The target is an ANTAR domain-containing protein from Kineococcus. Its binding site is mostly helical, with adjoining loops, and the starting binder is a 67-residue miniprotein that lays two helices against it.

Target sequence: MTSKQQPGREQLSRELGSGIAALVVTAVEVGHGELEARRQVAGFLRGLRLDPGAVLRAAIAGVAGLAPAETVESDEAPGVEDQLLAALEAREWLERMAADVAQDRPVWPLG

Starting binder sequence: MTDESAARFLRLAAEYLRLFKGDKERKRFLLDFVEDILEEYPGEDPSDEEMRALFRRFEREWERRRR

Modelled complex:
């Protein structure tokens, strides 16, 4: 079952995770609460055939790639602190979601 | 949408979010749009052209809302 066809699923998990990371960071930036972000993430994961834990772990890695720690050479100095704070909070939310999934708890508890 | 199409769609959405840097209201509108599209697009794999058309639709709806 881990043939050449399986690498496509791992890559899809990474791509979806990267996209979800951007959405959750954005949710923090625009003032959404963790609960609303969980609702959207759960909606995305519910429609997929991928392992939700794998996608969430990829999203956590994706947030780390978005953090501006050593990439502060860009020309938007005023936005760096806000991006760092948003990335840190998004990572915390995603880590809690991943922990819940690892314990067989839902990403969105009200559904 | 299939897993492959959903991945492409979210990647495009992320690219647009980068373009909307500093415009929180437009980013918020895009988050809602992404959720609506995933609910609206039942079981088909949109082509690259159809996905771009979805984002052109987003731009038109955003412009109408701004007024």
């Amino acid at each position: 079952m881990t043939s050449k066809q399986q690498p496509g699923r791992e890559q899809l998990s990474r791509e979806l995770g990267s996209g979800i990371a951007a959405l959750v960071v954005t949710a923090v930036e625009v003032g959404h609460g963790e609960l609303e972000a969980r609702r959207q993430v759960a909606g995305f994961l519910r429609g997929l055939r991928l392992d939700p834990g794998a996608v969430l772990r990829a999203a956590i890695a994706g947030v780390a790639g978005l953090a501006p720690a050593e990439t502060v050479e860009s020309d938007e100095a005023p936005g760096v602190e806000d991006q760092l704070l948003a990335a840190l909070e998004a990572r915390e939310w995603l880590e809690r979601m991943a922990a819940d999934v690892a314990q067989d708890r839902p990403v969105w508890p009200l559904g | 949408m299939t897993d492959e199409s959903a991945a492409r769609f979210l990647r495009l959405a992320a690219e647009y979010l980068r373009l909307f840097k500093g415009d929180k209201e437009r980013k918020r509108f895009l988050l809602d749009f992404v959720e609506d599209i995933l609910e609206e697009y039942p079981g088909e794999d949109p082509s690259d052209e159809e996905m771009r058309a979805l984002f052109r639709r987003f731009e038109r709806e955003w412009e109408r809302r701004r007024r």

One side of the site runs along the target from Leu12 through Leu16, Gly19, Ala22, Leu23 and Thr26 to Val30. The other includes Arg39, Gln40, Phe44 and the loop around Leu48. Each step mutates the template, meaning the best binder so far. All structures and outcomes described here are predictions from models, and none has been checked by experiment.

The first step is A7V+K21R. Ala7, in the binder's first helix, touches target Leu16, while Lys21, in a loop, forms a salt bridge with target Glu76. The pair makes predicted binding essentially no different, and the template stays. Val7 reaches target Leu12 and Glu15 as well, but Arg21 has no steady partner. A gain may offset a loss, or neither may matter much.

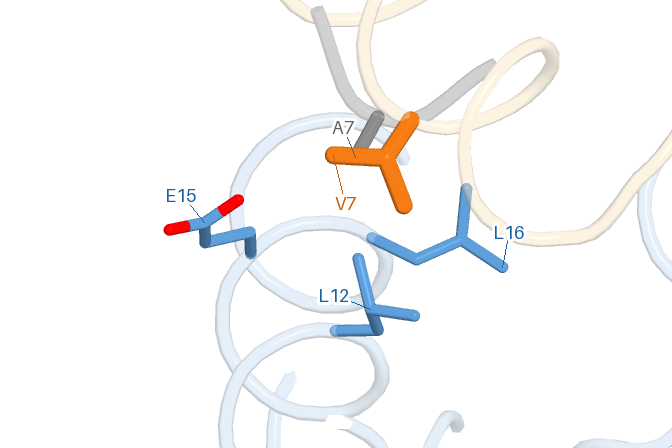
A7V beside target Leu12, Glu15 and Leu16, with the old side chain gray, the new one orange and target residues blue. Dashes in these pictures mark polar contacts in a single prediction; the text goes by what most predictions agree on, which may be fewer bonds.

L17Y+R28T changes Leu17, which rests on target Ala22 and Thr26, and Arg28, which touches target Val30 and hydrogen-bonds to its backbone. Modelled binding strength seems lower than for the template. Tyr17 hydrogen-bonds to target Glu29 but leaves Ala22, and Thr28 touches Val30 without bonding to it. The new polar contact may not repay these losses.

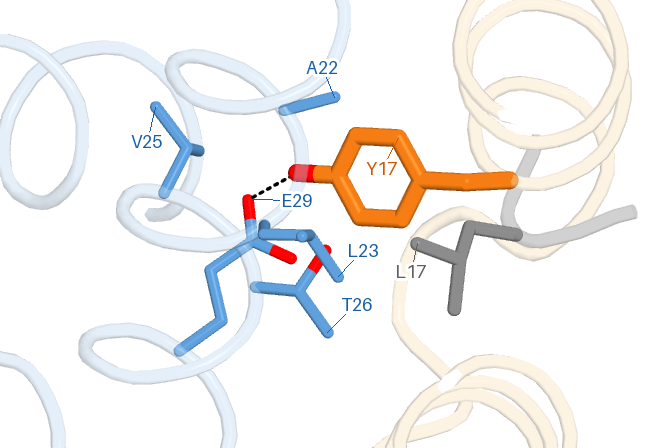
L17Y near target Ala22, Thr26 and Glu29.

L17T+K21N+L31R alters Leu17 and Lys21 again, along with Leu31 in the second helix, which lies against target Leu23, Thr26 and Ala27. The predicted interface is far worse than that of the template. The binder cannot be placed with confidence, so there are no new contacts to read. Putting a charge on a largely nonpolar patch is generally costly, making Arg31 a plausible cause, though it is one mutation of three.

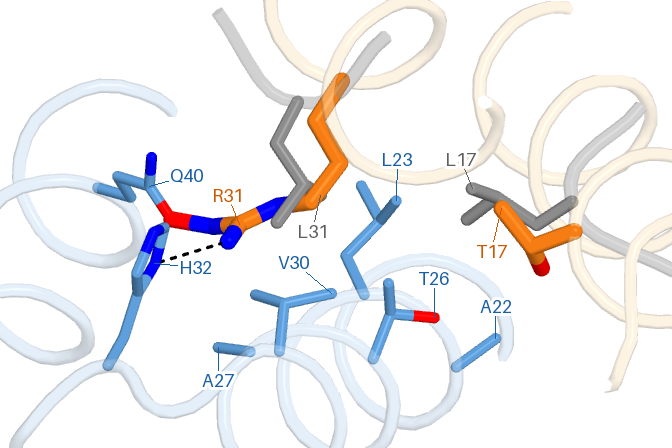
L31R and L17T with target Ala22, Leu23, Thr26 and Ala27.

In E4F+A6W+L17H, the original Glu4 touches target Leu12, Ala6 grazes target Leu16 and Leu48, and Leu17 meets target Ala22 and Thr26. The computed effect on binding is strongly unfavorable. Trp6 reaches target Phe44 and Leu48, and His17 hydrogen-bonds to Thr26, but Phe4 finds no lasting contact. Binder Asp3 also loses its hold on target Leu48 and Arg49, suggesting that the large rings disturb this end of the helix.

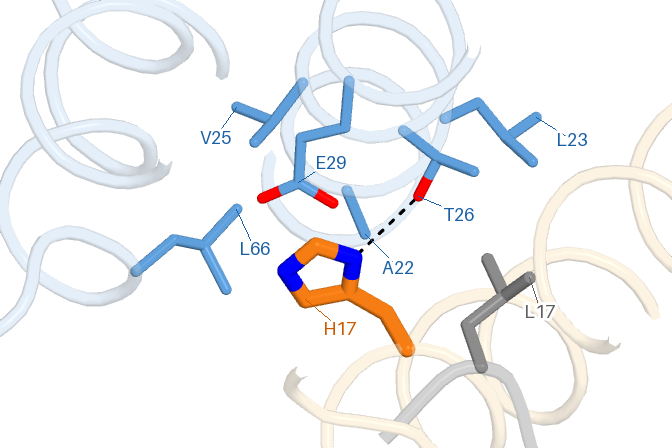
L17H among target Ala22, Val25, Thr26 and Leu66.

L10T+L17Y replaces two first-helix leucines, Leu10 against target Phe44 and Leu17 against target Ala22 and Thr26. The expected result is a large loss in affinity. No reliable bound arrangement emerges. Tyr17 also appeared in a milder loss, so suspicion falls on Thr10, which is more polar and less suited to a helix than leucine, although the comparison does not isolate it.

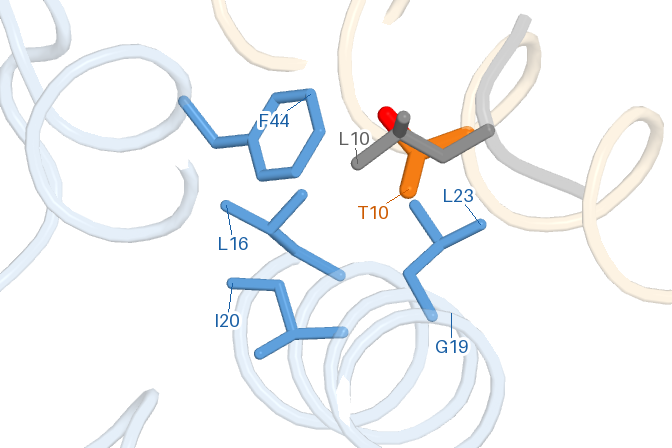
L10T facing target Leu16, Leu23 and Phe44.

A7I+E35V+L38I changes Ala7 beside target Leu16, Glu35 in its salt bridge with target Arg39, and Leu38 on target Phe44. These mutations make predicted binding weaker. Ile7 reaches the same residues as valine did and Ile38 keeps Phe44, while Val35 trades the salt bridge for contact with target Gln40. Binder Leu31 loses its backbone hydrogen bond to Gln40, so reduced polar pairing may be responsible.

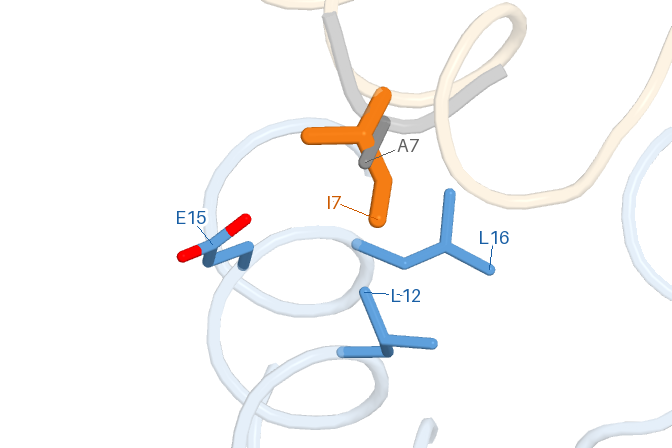
A7I alongside target Leu12, Glu15 and Leu16.

E4W+A6H+R28L revisits Glu4 on target Leu12, Ala6 near target Leu48, and Arg28 on target Val30. Computed binding strength is far lower than for the template. Trp4 touches target Gln11 and Leu12, His6 meets Leu48, and Leu28 lies against target Val30 and His32. The hydrogen bond from binder Arg28 is gone, but the contacts do not readily explain so large a drop.

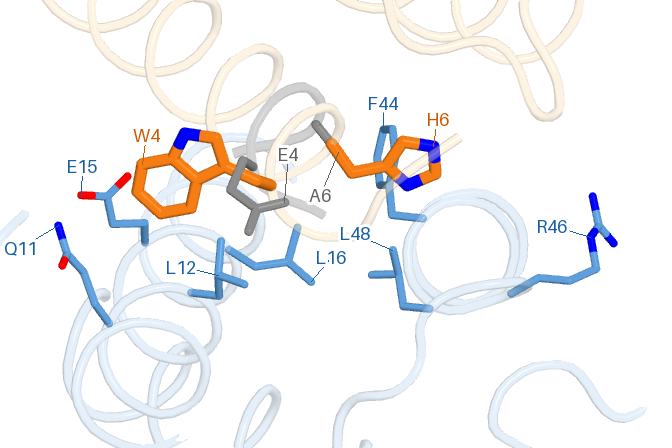
E4W and A6H with target Gln11, Leu12 and Leu48.

D3W+K24S+E35L replaces Asp3, which touches target Leu48 and Leu50 and hydrogen-bonds to the backbone of Arg49. Binder Lys24 only brushes target Glu29 and Val30, and Glu35 pairs with target Arg39. The modelled interface is likely worse than that of the template. Trp3 lies against target Arg9, Leu12 and Leu50, Ser24 against Val30, and Leu35 against Gly43 and Phe44. The added packing apparently fails to replace the lost hydrogen bonding and salt bridge.

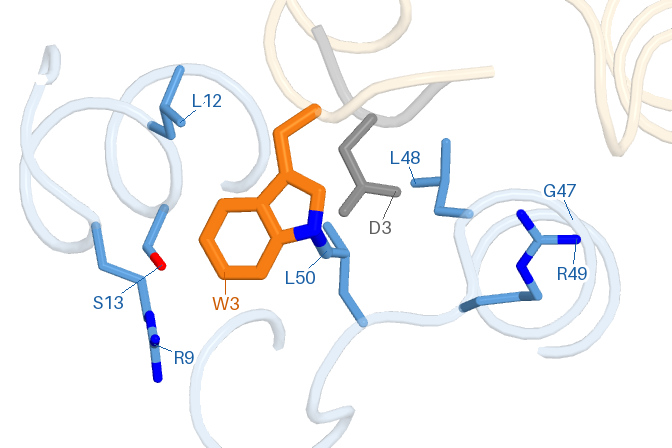
D3W near target Arg9, Leu12, Arg49 and Leu50.

A7V+L10V+A14V runs along one face of the first helix, where Ala7 touches target Leu16, Leu10 touches target Phe44, and Ala14 scarcely reaches target Ala22. The predicted effect on binding is favorable, and this variant becomes the template. Val7 spans target Leu12, Glu15 and Leu16, Val10 meets Leu16, Gly19, Leu23 and Phe44, and Val14 covers Gly19 and Ala22. Glycine and alanine leave a shallow hollow on a helix, which these nonpolar side chains probably fill more completely as a group.

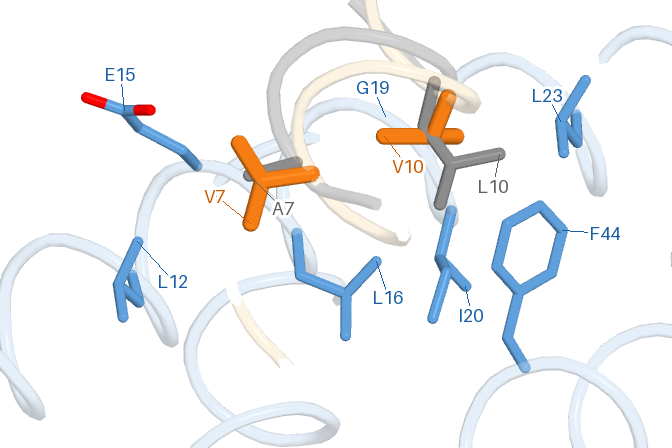
L10V and A7V with target Leu12, Leu16, Gly19, Leu23 and Phe44.

D3A+V10L+K27Q changes Asp3 at target Arg49 and Leu50, Val10 over target Gly19 and its neighbors, and Lys27, which touches target Thr26 and pairs with Glu29. The prediction is probably no real difference in affinity, so the template is kept. Leu10 contacts target Gly19, Ile20, Leu23 and Phe44, while Ala3 and Gln27 retain packing but give up their polar bonds. Those bonds seem dispensable here, and position 10 appears to accept either aliphatic residue.

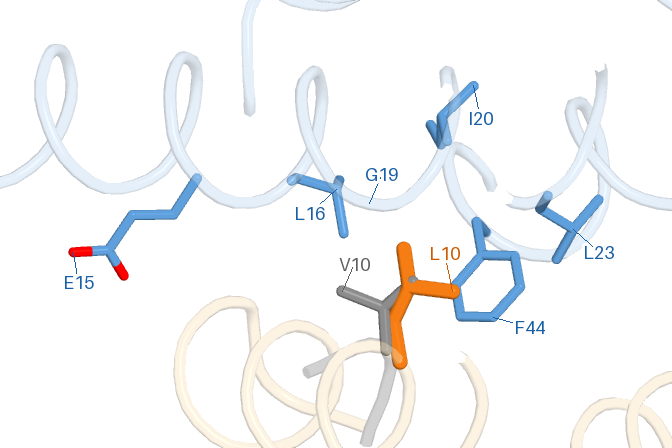
V10L beside target Gly19, Ile20, Leu23 and Phe44.

L17I+V34L+E35N replaces Leu17 on target Thr26, Val34 on target Phe44, and Glu35 on target Arg39. Together they leave modelled binding about the same and are not adopted. Ile17 keeps Thr26, Leu34 makes only glancing contact, and Asn35 hydrogen-bonds to target Gln40. Binder Glu39 takes over the salt bridge to Arg39, which may help explain why losing Glu35 is tolerated this time.

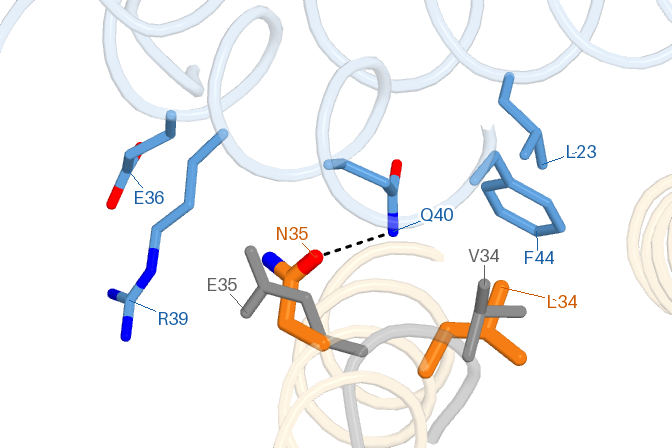
E35N and V34L near target Arg39, Gln40 and Phe44.

K21G+L38F changes Lys21, which has no persistent target contact in this template, and Leu38, which lies on target Gly43 and Phe44. Predicted binding strength is far higher, and the variant becomes the new template. Phe38 rests against Phe44, while Gly21 remains without a steady partner. Elsewhere, binder Val14 gains target Leu23, and binder Lys24 settles against target Glu29 and Val30. Aromatic packing may help, as may a more flexible loop that lets the helices adjust, but the two contributions cannot be separated.

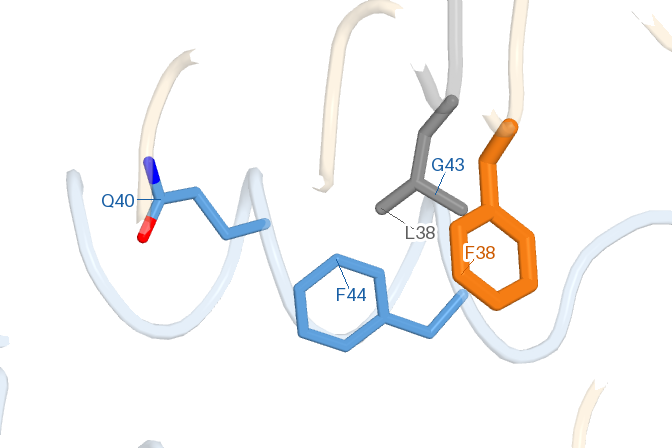
L38F with target Gln40, Gly43 and Phe44.

L17F+F38W enlarges Leu17 on target Thr26 and Phe38 on target Phe44. The computed interface is far worse than that of the template. Phe17 adds target Leu23, and Trp38 adds target Leu48 and a hydrogen bond to the Gly43 backbone. However, binder Val14 loses target Gly19 and Leu23, suggesting that the larger rings prop the first helix away from its seat.

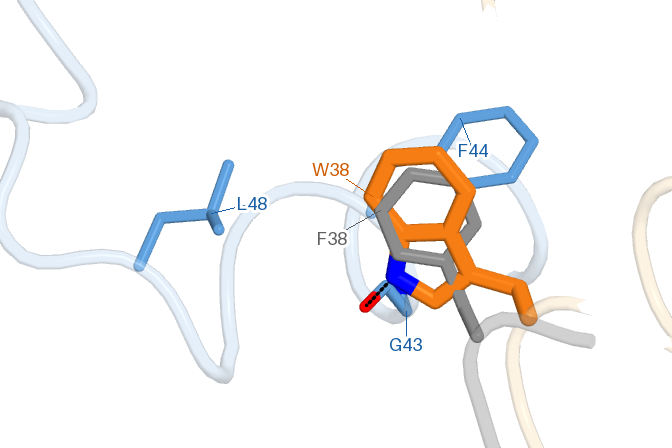
F38W beside target Gly43, Phe44 and Leu48.

D3F+L31G+V34L replaces Asp3, hydrogen-bonded to the backbone of target Arg49 and Leu50, together with Leu31 on target Leu23, Thr26, Ala27 and His32, and Val34 on target Phe44. The expected effect on binding is strongly unfavorable, and the binder's placement becomes uncertain. Leu34 was tolerated earlier, which points toward the other two mutations. Gly31 removes a central side chain and may loosen its helix, while Phe3 may fit poorly at the target loop.

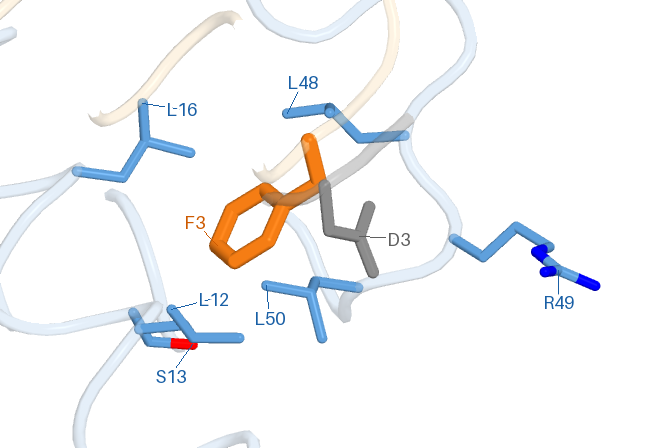
D3F near target Leu48, Arg49 and Leu50.

V7A+L17A trims Val7, which spans target Leu12, Glu15 and Leu16, and Leu17, which touches target Thr26. There is probably no real change in predicted affinity, and the template stands. Ala7 keeps only Leu16, Ala17 has no steady contact, and binder Arg11 loses its salt bridge to Glu15. Binder Val10 regains target Leu23, which may compensate, but neither trimmed side chain appears essential.

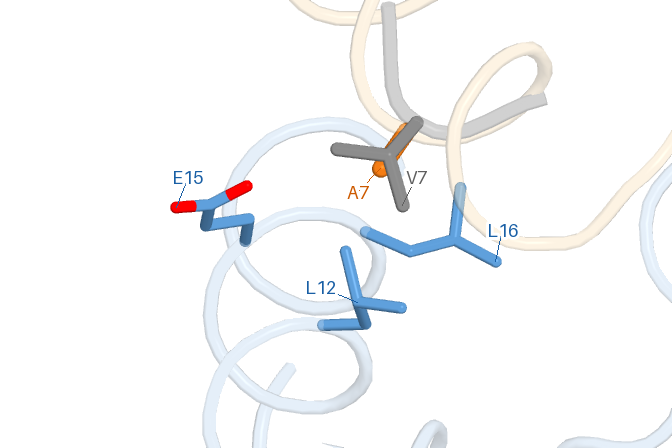
V7A with target Leu12, Glu15 and Leu16.

V14R+K27R+F38L changes Val14 on target Gly19, Ala22 and Leu23, Lys27 at target Thr26 and Glu29, and Phe38 on target Phe44. The combination makes predicted binding much weaker. Arg27 preserves the lysine's contacts, whereas Arg14 hydrogen-bonds to target Ser18 and keeps only Ala22 of the valine's partners. Leu38 returns to target Gly43 and Phe44. A long, charged side chain in the shallow hollow and the loss of the aromatic pair could both contribute.

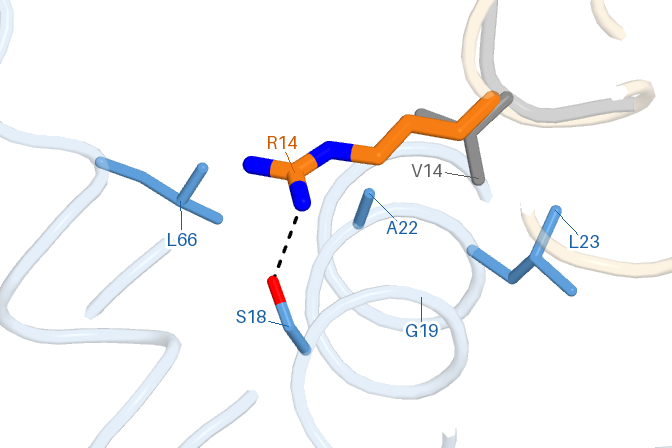
V14R among target Ser18, Gly19, Ala22 and Leu23.

The best design overall carries A7V+L10V+A14V+K21G+L38F. Its interface is modelled with confidence, and it is predicted to bind far better than the starting binder.

Final binder sequence: MTDESAVRFVRLAVEYLRLFGGDKERKRFLLDFVEDIFEEYPGEDPSDEEMRALFRRFEREWERRRR

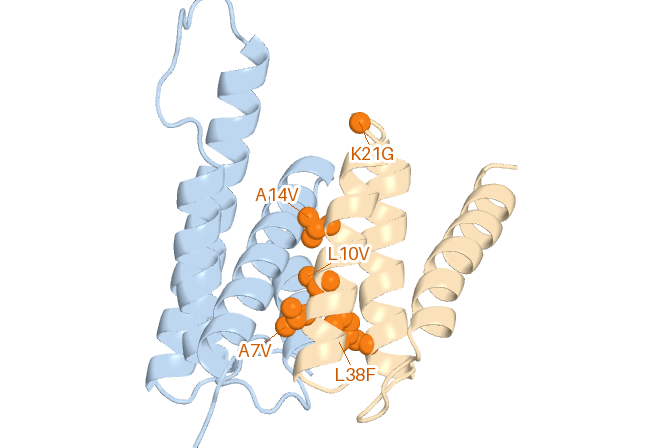
The final complex, with the target pale blue, the binder pale orange and side chains that differ from the start as orange spheres.

Against this target, the predictions favor a closely fitted nonpolar center, although the role of each position is inferred from mutations made in groups. On the binder's first helix, that means valine at 14 over target Gly19, Ala22 and Leu23, with valine or leucine at 10. On the second, it means leucine at 31 against target Leu23, Thr26 and Ala27, and phenylalanine at 38 against target Phe44, accompanied by glycine at loop position 21. Binder position 35 does best with a polar residue near target Arg39 and Gln40, while 7 and 17 tolerate alanine as well as their branched side chains.

The predictions disfavor combinations that put rings at binder positions 3, 4, 6 or 17, threonine at 10, arginine at 14 or 31, glycine at 31, or tryptophan at 38. Variants that replace binder Arg28 or make position 35 nonpolar also fare worse. Larger side chains often reach more of this target without improving predicted binding, so the models favor matching each side chain to the room available.